# Side-chain swaps in a minibinder for acyl-homoserine-lactone synthase

The target was acyl-homoserine-lactone synthase from *Pseudomonas amygdali* pv. *tabaci*.

Target sequence: MSSGFEFQLASYTTMPVTLLETLYSMRKKIFSDRLEWKVRVSHAFEFDEYDNAATTYLVGSWNGVPLAGLRLINTCDPYMLEGPFRSFFDCPAPKNAAMAESSRFFVDTARARSLGILHAPLTEMLLFSMHNHAALSGLQSIITVVSKAMARIVRKSGWEHHVLSTGEASPGETVLLLEMPVTADNHQRLLGNIALRQPVTDDLLRWPIALGVSGSAPQACMHSAA

Starting binder sequence: SQEIIDRVASLLQEMEDKGTRLANSGSESDRTKGEILLWFFSHLSEEFQHNLGDPDNLRDFAEDIREWTESDLPSRELMQ

A model of the two together, with the target as the first chain:
């Protein structure tokens, strides 16, 4: 029997407009306390200059209802550590074709609770799907800026990683720059942690499923298309 | 060993209570903070159950729960 979960991969340019708008509205709900510092925020959506043609999205859904997501940008394109996060750390921002930055990682727990699936390993499934995509894409690591709390979640997921730098987002607000290696050992650790909570399905092993495969990508998924 | 288990359980209950209170607030900012706390609570509760026999890990775990519950929430752009 299908678990009802699906994790899908799409680029900014191939994403259906309605799914992109849904993702941005969920980001608005989840990231709203920091959005007061940004001038580019509509009342319904959260997006920034890193939502562009270089961006890849991972979207998790349950029975067709989106509830989790993240974005990836190769570090050879402009990415957040080079911009808004630059002043948090005194180390260089890498430029490496084998490394991508993960940002805007979220699970909509209110939606998961209303659907009766709050105890599903959604965070671990999203991390595992990211690792699978990164491995298939030839990436050697993921780089990300996280809070201490999120770093603990990454550690407990089984994704062994390096803390490249410790910094501050503001006085007293500690942040960590993580490099998360894409390896067979980390694949197995991530999978093992999911397997503790639910059966390993063939779907889990194949996630993420590319959206818009075989030239079915809609032109309406471009940011300027309504 | 039972003492640290009881302490972690109490700290997780405080996190859940704070998260629930904030999630039911009239303020959108507080509701978002509450949902983030409840998200971490669900993960930390699962981790707790997997570590009942490891008192050193439980002491480290208790410290993280206390710090997160008592401090300002981290930036959400840094939850990534």
């Amino acid at each position: 029997m299908s678990s009802g979960f699906e994790f899908q991969l799409a680029s900014y340019t191939t994403m259906p407009v309605t799914l992109l708008e849904t993702l941005y509205s969920m980001r608005k709900k989840i990231f709203s306390d920091r959005l007061e510092w940004k001038v580019r925020v509509s009342h319904a959506f959260e997006f920034d200059e890193y939502d562009n043609a270089a961006t890849t999205y991972l979207v998790g859904s349950w029975n067709g209802v989106p509830l989790a997501g993240l974005r990836l940008i190769n570090t050879c394109d402009p990415y957040m550590l080079e911009g808004p996060f630059r002043s948090f750390f005194d180390c260089p921002a890498p430029k490496n074709a084998a490394m991508a930055e993960s940002s805007r990682f979220f699970v909509d727990t209110a939606r998961a609770r209303s659907l009766g699936i709050l105890h599903a390993p959604l965070t671990e499934m999203l991390l595992f799907s990211m690792h699978n995509h990164a491995a298939l894409s030839g990436l050697q690591s993921i780089i990300t800026v996280v809070s201490k709390a999120m770093a603990r979640i990454v550690r407990k997921s089984g994704w062994e990683h390096h803390v490249l730098s410790t910094g501050e987002a503001s006085p007293g607000e500690t942040v960590l720059l993580l490099e998360m290696p894409v390896t067979a050992d980390n694949h197995q650790r991530l999978l093992g942690n999911i397997a503790l909570r639910q059966p390993v399905t063939d779907d889990l092993l194949r996630w993420p499923i590319a959206l818009g495969v075989s030239g079915s990508a809609p032109q309406a998924c471009m940011h300027s298309a309504a | 060993s039972q003492e640290i288990i009881d302490r972690v359980a109490s700290l997780l209950q405080e996190m859940e209570d704070k998260g629930t209170r904030l999630a039911n607030s009239g303020s959108e900012s507080d509701r978002t903070k509450g949902e983030i706390l409840l998200w971490f609570f669900s993960h930390l509760s699962e981790e707790f159950q997997h570590n009942l026999g490891d008192p050193d890990n439980l002491r480290d775990f208790a410290e993280d729960i206390r710090e997160w519950t008592e401090s300002d929430l981290p930036s959400r752009e840094l939850m990534q």

All structures and binding changes described here were computed predictions, not measurements.

## Round 1: Asn57Leu, Trp68Phe and Glu77Thr

Next to the starting design, the variant with Asn57Leu, Trp68Phe and Glu77Thr was predicted to bind better, and it became the baseline. The starting binder could not be placed reliably on the target, whereas this one could. Thr77, in the binder's C-terminal loop, lay against target Ser147 and made a backbone hydrogen bond to it. On the binder's third helix, Phe68 grazed target Ala149 and Leu57 had no lasting partner. No single swap could be credited.

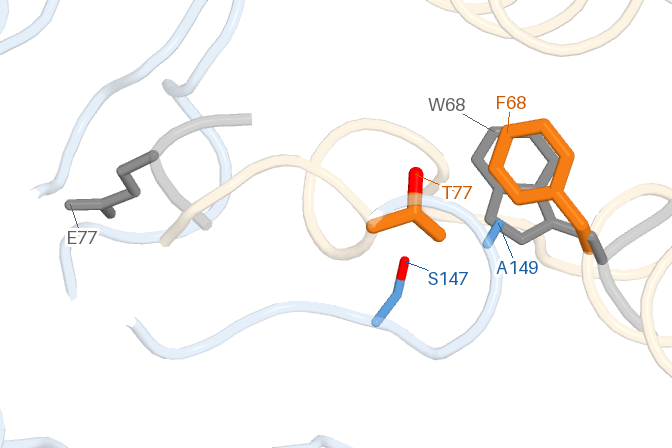
Glu77Thr and Trp68Phe near target Ser147 and Ala149, with old side chains in gray, new ones in orange and target residues in blue. Throughout, dashed lines are the polar contacts of just the one model drawn; the description keeps to bonds found in a majority of the models.

## Round 2: Asp64Glu and Ser75Tyr

With Asp64Glu and Ser75Tyr, recognition was expected to deteriorate sharply, so the baseline stood. Binder Asp64, on the third helix, had formed salt bridges with target Lys148 and Arg152, while loop residue Ser75 had hydrogen-bonded to target Asp33 and Arg34. The variant had no dependable placement. Glutamate's extra length may have misplaced the charge, or tyrosine may have crowded the loop.

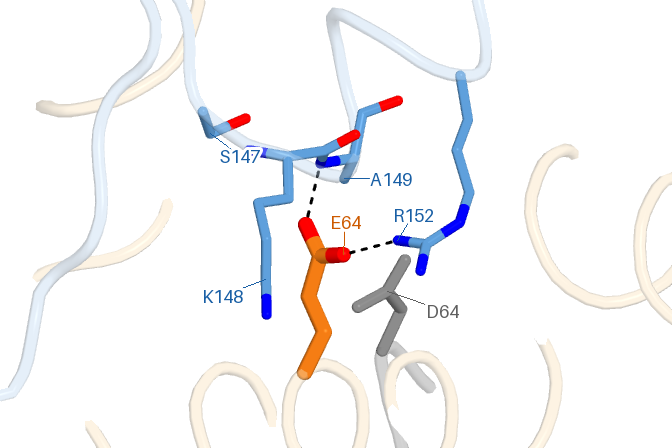
Asp64Glu beside target Lys148 and Arg152.

## Round 3: Phe40Met and Met79Tyr

Per the model, Phe40Met with Met79Tyr probably impaired recognition severely, and neither was kept. Phe40, on the binder's second helix, had covered target Ala149, Met150 and Ile153. Binder Met79 had nestled among target Ser102, Phe105, Thr144, Val146 and Met150, pairing its backbone with Arg104 and Phe105. Both swaps reshaped largely hydrophobic contacts, and either could have caused the loss of a well-defined complex.

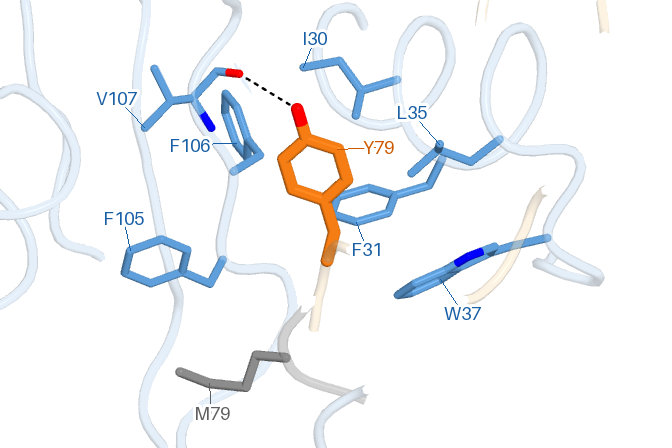
Met79Tyr with target Ile30, Phe31, Phe105 and Val107.

## Round 4: Ser75Asn and Arg76Tyr

For the binder carrying Ser75Asn and Arg76Tyr, predicted association was disfavored relative to the baseline, which was retained. Binder Arg76 had rested against target Arg34 and formed a salt bridge with Glu173, a pairing that neutral tyrosine could not supply. Asparagine may also have disturbed the hydrogen bonds of binder Ser75, but the variant's position was too uncertain to tell.

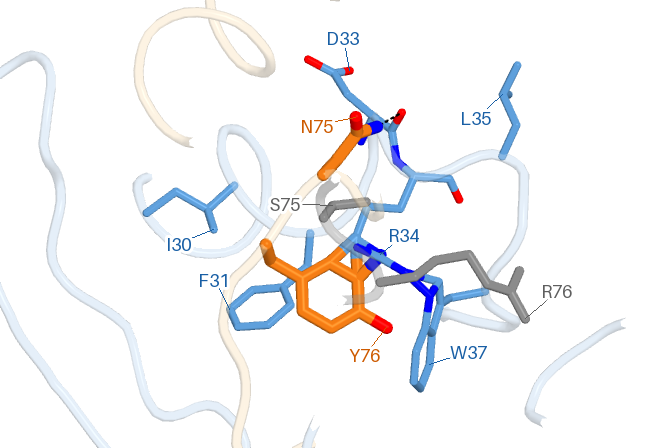
Arg76Tyr and Ser75Asn with target Asp33, Arg34 and Trp37.

## Round 5: Thr32Arg and Leu73Pro

Compared with the baseline, the Thr32Arg and Leu73Pro variant was predicted to bind far worse and was set aside. Thr32, on the binder's second helix, had fitted against target Lys29 and Ile30, and loop residue Leu73 against target Asp33. No convincing arrangement emerged after the swaps. A long cation may have been unwelcome beside the lysine, or proline may have restricted the loop's shape.

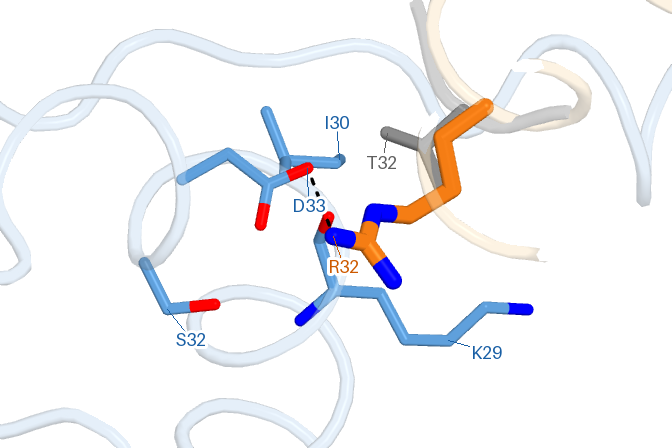
Thr32Arg beside target Lys29, Ile30, Ser32 and Asp33.

## Round 6: Ser29Arg and Phe61Leu

Once Ser29Arg and Phe61Leu were made, predicted recognition improved greatly, giving a new baseline. Binder position 29, on the second helix, had no consistent contact before or after, and Leu61, on the third, leaned on target Arg152 as phenylalanine had. That arginine gained a backbone hydrogen bond from binder Asp60 and packing from binder Asp64, perhaps because leucine left it more room. The direct contacts did not explain so large a gain.

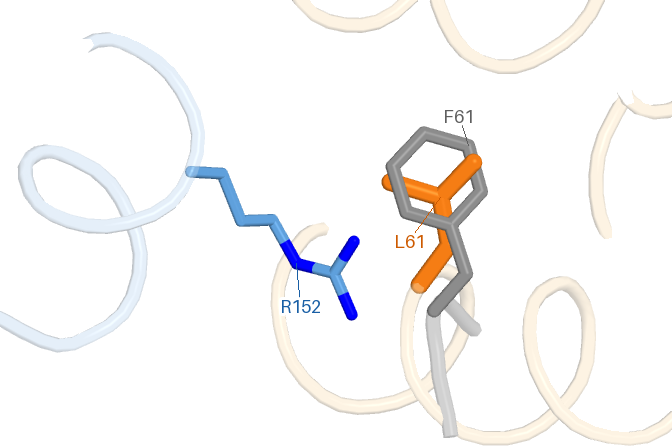
Phe61Leu beside target Arg152.

## Round 7: Met79Tyr and Gln80Ile

According to the model, Met79Tyr with Gln80Ile probably weakened recognition greatly, and both were dropped. Binder Tyr79 lost methionine's backbone pairing with target Arg104 and Phe105 and lay among target Ile30, Phe31, Phe105 and Phe106. Binder Ile80 still touched target Phe85 but gave up Trp37 and the backbone bond to Val145. The bulky ring plausibly pushed the binder's tail out of register, although the branched isoleucine may have contributed.

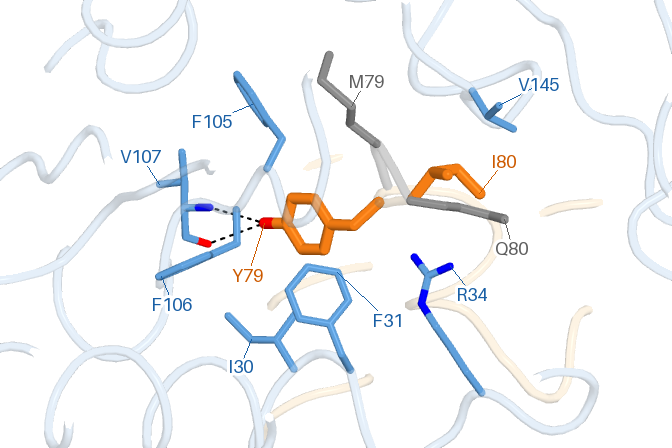
Gln80Ile and Met79Tyr with target Ile30, Phe31, Phe105 and Val145.

## Round 8: Leu73Asn and Met79Pro

With Leu73Asn and Met79Pro in the binder, modelled association was less favorable than for the baseline, which stayed. Binder Asn73 lost leucine's contact with target Asp33. Binder Pro79 touched target Phe105, Val146 and Met150, but the backbone bonds to Arg104 and Phe105 were gone. Proline has no amide hydrogen to donate, which offered a likely reason for the broken pairing.

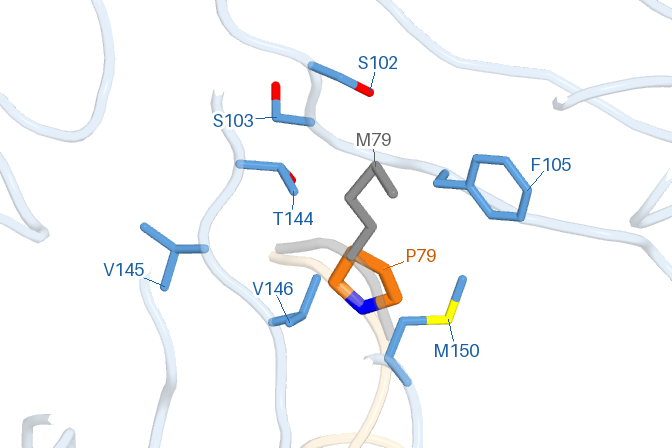
Met79Pro among target Phe105, Thr144, Val146 and Met150.

## Round 9: Asp64Asn and Leu73Asn

Against the baseline, the Asp64Asn and Leu73Asn variant was computed to bind worse and was not adopted. Binder Asn64 stayed against target Lys148 and Arg152 and added a hydrogen bond to the Ala149 backbone, but both salt bridges disappeared. Binder Asn73 touched target Arg34 in place of Asp33. A neutral amide seemed a poor substitute for an acid between two cations, though its effect was not isolated.

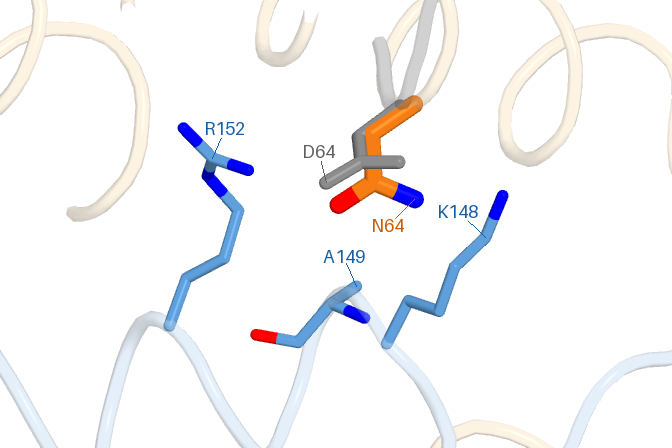
Asp64Asn beside target Lys148, Ala149 and Arg152.

## Round 10: Leu73Asp and Thr77His

With Leu73Asp and Thr77His, recognition was expected to improve, and both entered the baseline. Binder His77 preserved threonine's packing and backbone bond with target Ser147 and added a side-chain hydrogen bond to it. Binder Asp73 had no stable partner, so leucine's contact with target Asp33 appeared dispensable. The new bond was a plausible source of the gain, although binder Trp39 also picked up packing against target Met150 and Ile153.

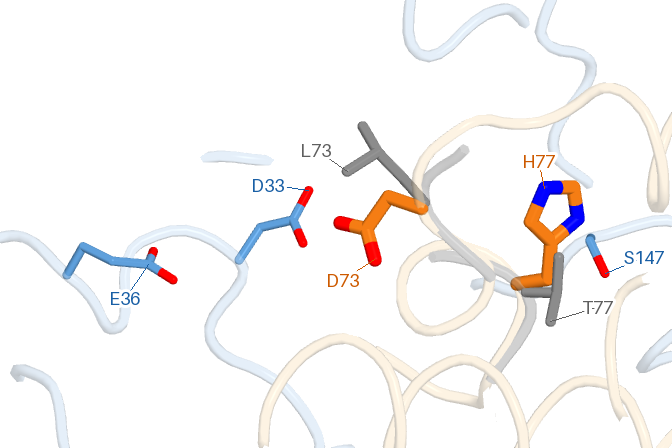
Thr77His and Leu73Asp with target Ser147, Asp33 and Glu36.

## Round 11: Arg29Glu and Arg76Asp

Per the model, Arg29Glu with Arg76Asp probably impaired recognition, so both arginines stayed. By now binder Arg29 was donating hydrogen bonds to the backbone of target Lys29 and Ile30, which glutamate could not do. Binder Asp76 put a negative charge near target Glu173, where there had been a salt bridge. Either charge reversal could have accounted for the decline.

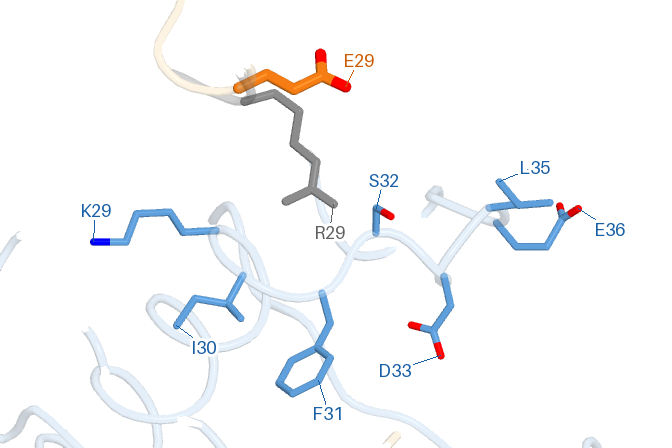
Arg29Glu near target Lys29, Ile30, Ser32 and Asp33.

## Round 12: Glu47Asp, Ser75Glu and Met79Tyr

For the binder carrying Glu47Asp, Ser75Glu and Met79Tyr, predicted association was strongly disfavored, and the baseline held. Glu47, on the binder's second helix, had formed a salt bridge with target Arg152, while binder Ser75 had only brushed target Ile30 and Phe31. The variant could not be positioned with confidence. Losing the snugly packed Met79 was the chief suspect, since every variant with tyrosine there fared far worse, though always alongside other swaps.

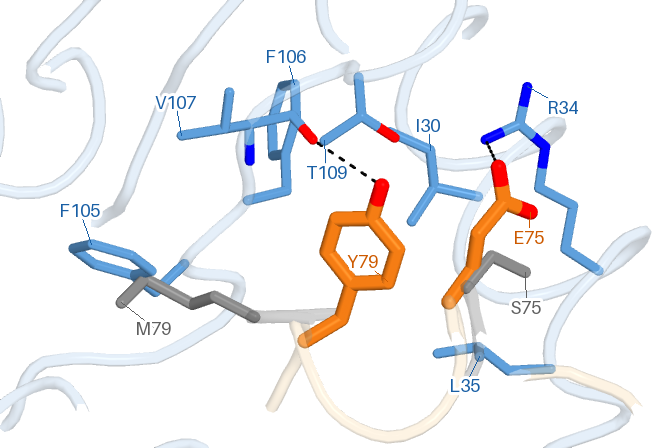
Met79Tyr and Ser75Glu with target Ile30, Arg34, Phe105 and Val107.

## Round 13: His50Asp and Leu57Asn

Next to the baseline, the His50Asp and Leu57Asn variant was predicted to bind better and replaced it. On the binder's second helix, His50 had lacked a regular partner, whereas Asp50 formed a salt bridge with target Lys156, which lost its bonds to binder His43 and Glu46. Binder Asn57, a return to the starting residue, hydrogen-bonded to target Arg152, which leucine had scarcely reached. Both swaps offered oxygen atoms to a positively charged helix face, a likely reason for the gain.

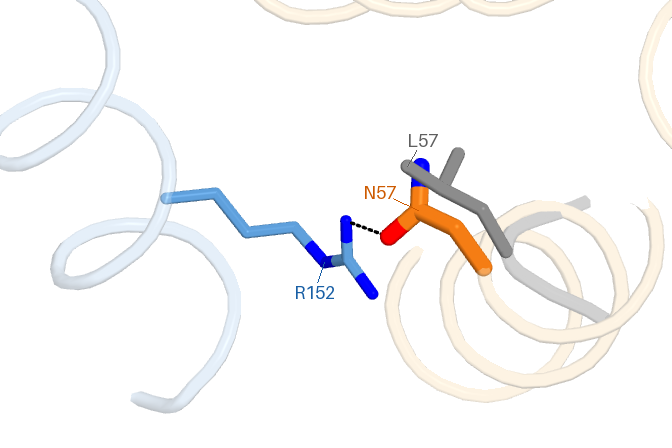
Leu57Asn beside target Arg152.

## Round 14: Glu46Trp and Gln80Leu

After Glu46Trp and Gln80Leu, recognition was expected to continue about unaltered, and the baseline was kept. Trp46, on the binder's second helix, lay against target Lys156, which glutamate had only skimmed. Binder Leu80 retained glutamine's packing with target Trp37 and Phe85 and backbone bonds with Arg104 and Val145. This suggested that the terminal residue did not need its side-chain amide.

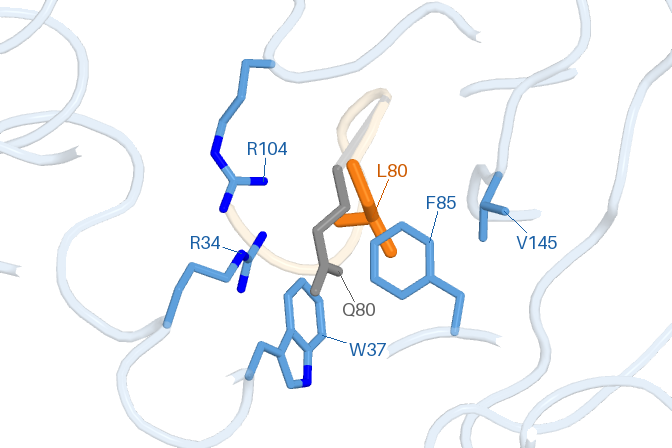
Gln80Leu among target Trp37, Phe85, Arg104 and Val145.

## Round 15: Glu47Asp and Glu67Lys

The model indicated that Glu47Asp with Glu67Lys probably impaired recognition, and neither was carried forward. The shorter binder Asp47 kept the salt bridge with target Arg152 but lost its packing against Arg152 and Lys156. On the binder's third helix, Glu67 had paired with target Lys148 and hydrogen-bonded to the Thr174 backbone, whereas Lys67 merely grazed target Gly172. Reduced reach and reversed charge may both have mattered.

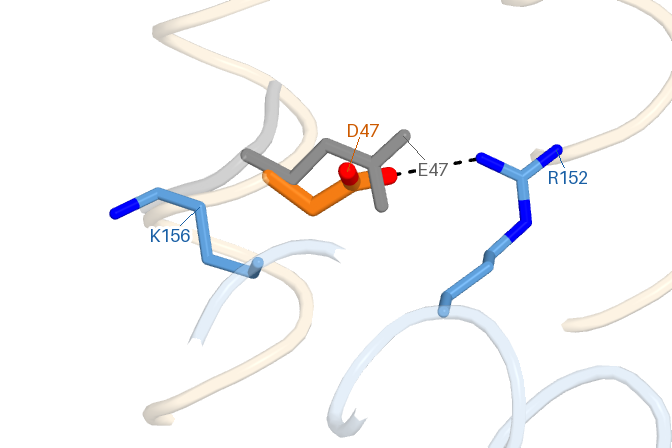
Glu47Asp beside target Arg152 and Lys156.

## Round 16: Leu78Phe and Met79Arg

For the binder bearing Leu78Phe and Met79Arg, computed association was far less favorable than for the baseline, and the pair was rejected. Binder Phe78 kept leucine's contact with target Phe31 and added Ile30. Binder Arg79 abandoned methionine's hydrophobic site and backbone pairing, reaching target Phe85 and Ala169 and forming a salt bridge with Glu173. The cost of burying a charge probably drove that move.

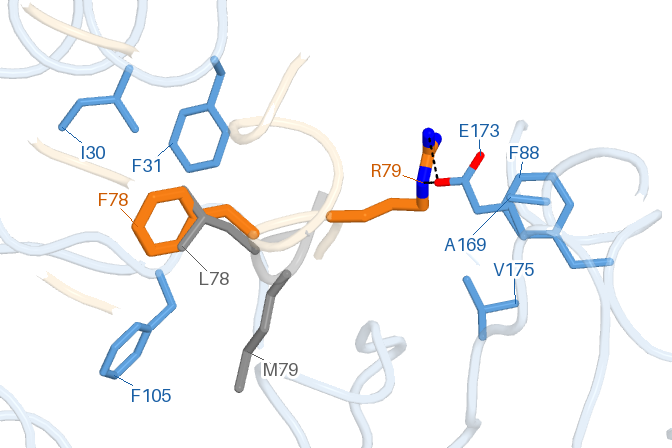
Met79Arg and Leu78Phe with target Ile30, Phe31, Ala169 and Glu173.

## The resulting design

The best design was that of round 13, predicted to bind far better than the start and modelled with a confident interface. It carried Ser29Arg, His50Asp, Phe61Leu, Trp68Phe, Leu73Asp and Glu77His.

Final binder sequence: SQEIIDRVASLLQEMEDKGTRLANSGSERDRTKGEILLWFFSHLSEEFQDNLGDPDNLRDLAEDIREFTESDDPSRHLMQ

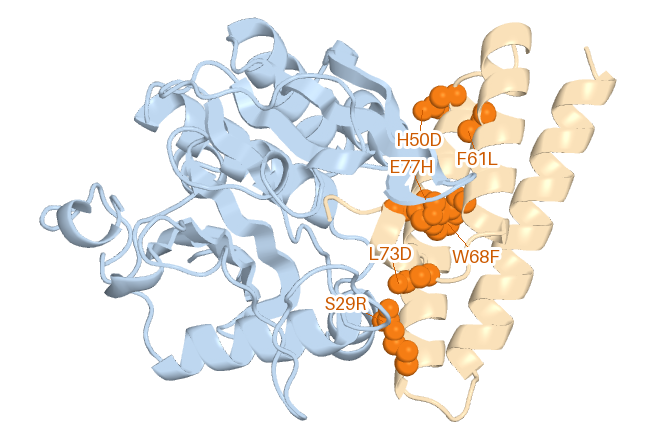
The whole final complex, with the target in pale blue, the binder in pale orange and side chains that differ from the start as orange spheres.

## What the target wants from a binder

The predictions favored a binder tail that paired its backbone with target Arg104, Phe105 and Val145. Position 79 was best served by flexible, nonpolar methionine, and all variants with tyrosine, proline or arginine there lost ground. Position 80 appeared to accept glutamine or leucine. Nearby, the favored designs placed hydrogen-bonding His77 at target Ser147 and positive Arg76 at target Glu173.

Facing target Lys148, Arg152 and Lys156, the predictions favored acids of suitable reach: glutamate at binder positions 47 and 67 and aspartate at 50 and 64, supported by Asn57 and Leu61. The binder's aromatic Trp39 and Phe40 covered target Met150 and Ile153, while its Arg29 and small Thr32 met target Lys29 and Ile30.

Because swaps came in groups, these preferences remained inferences. On that footing, the predictions argued against removing or reversing paired charges, altering the length of acids already in salt bridges, enlarging Ser75 or Thr32, and putting proline in the binder's terminal loop.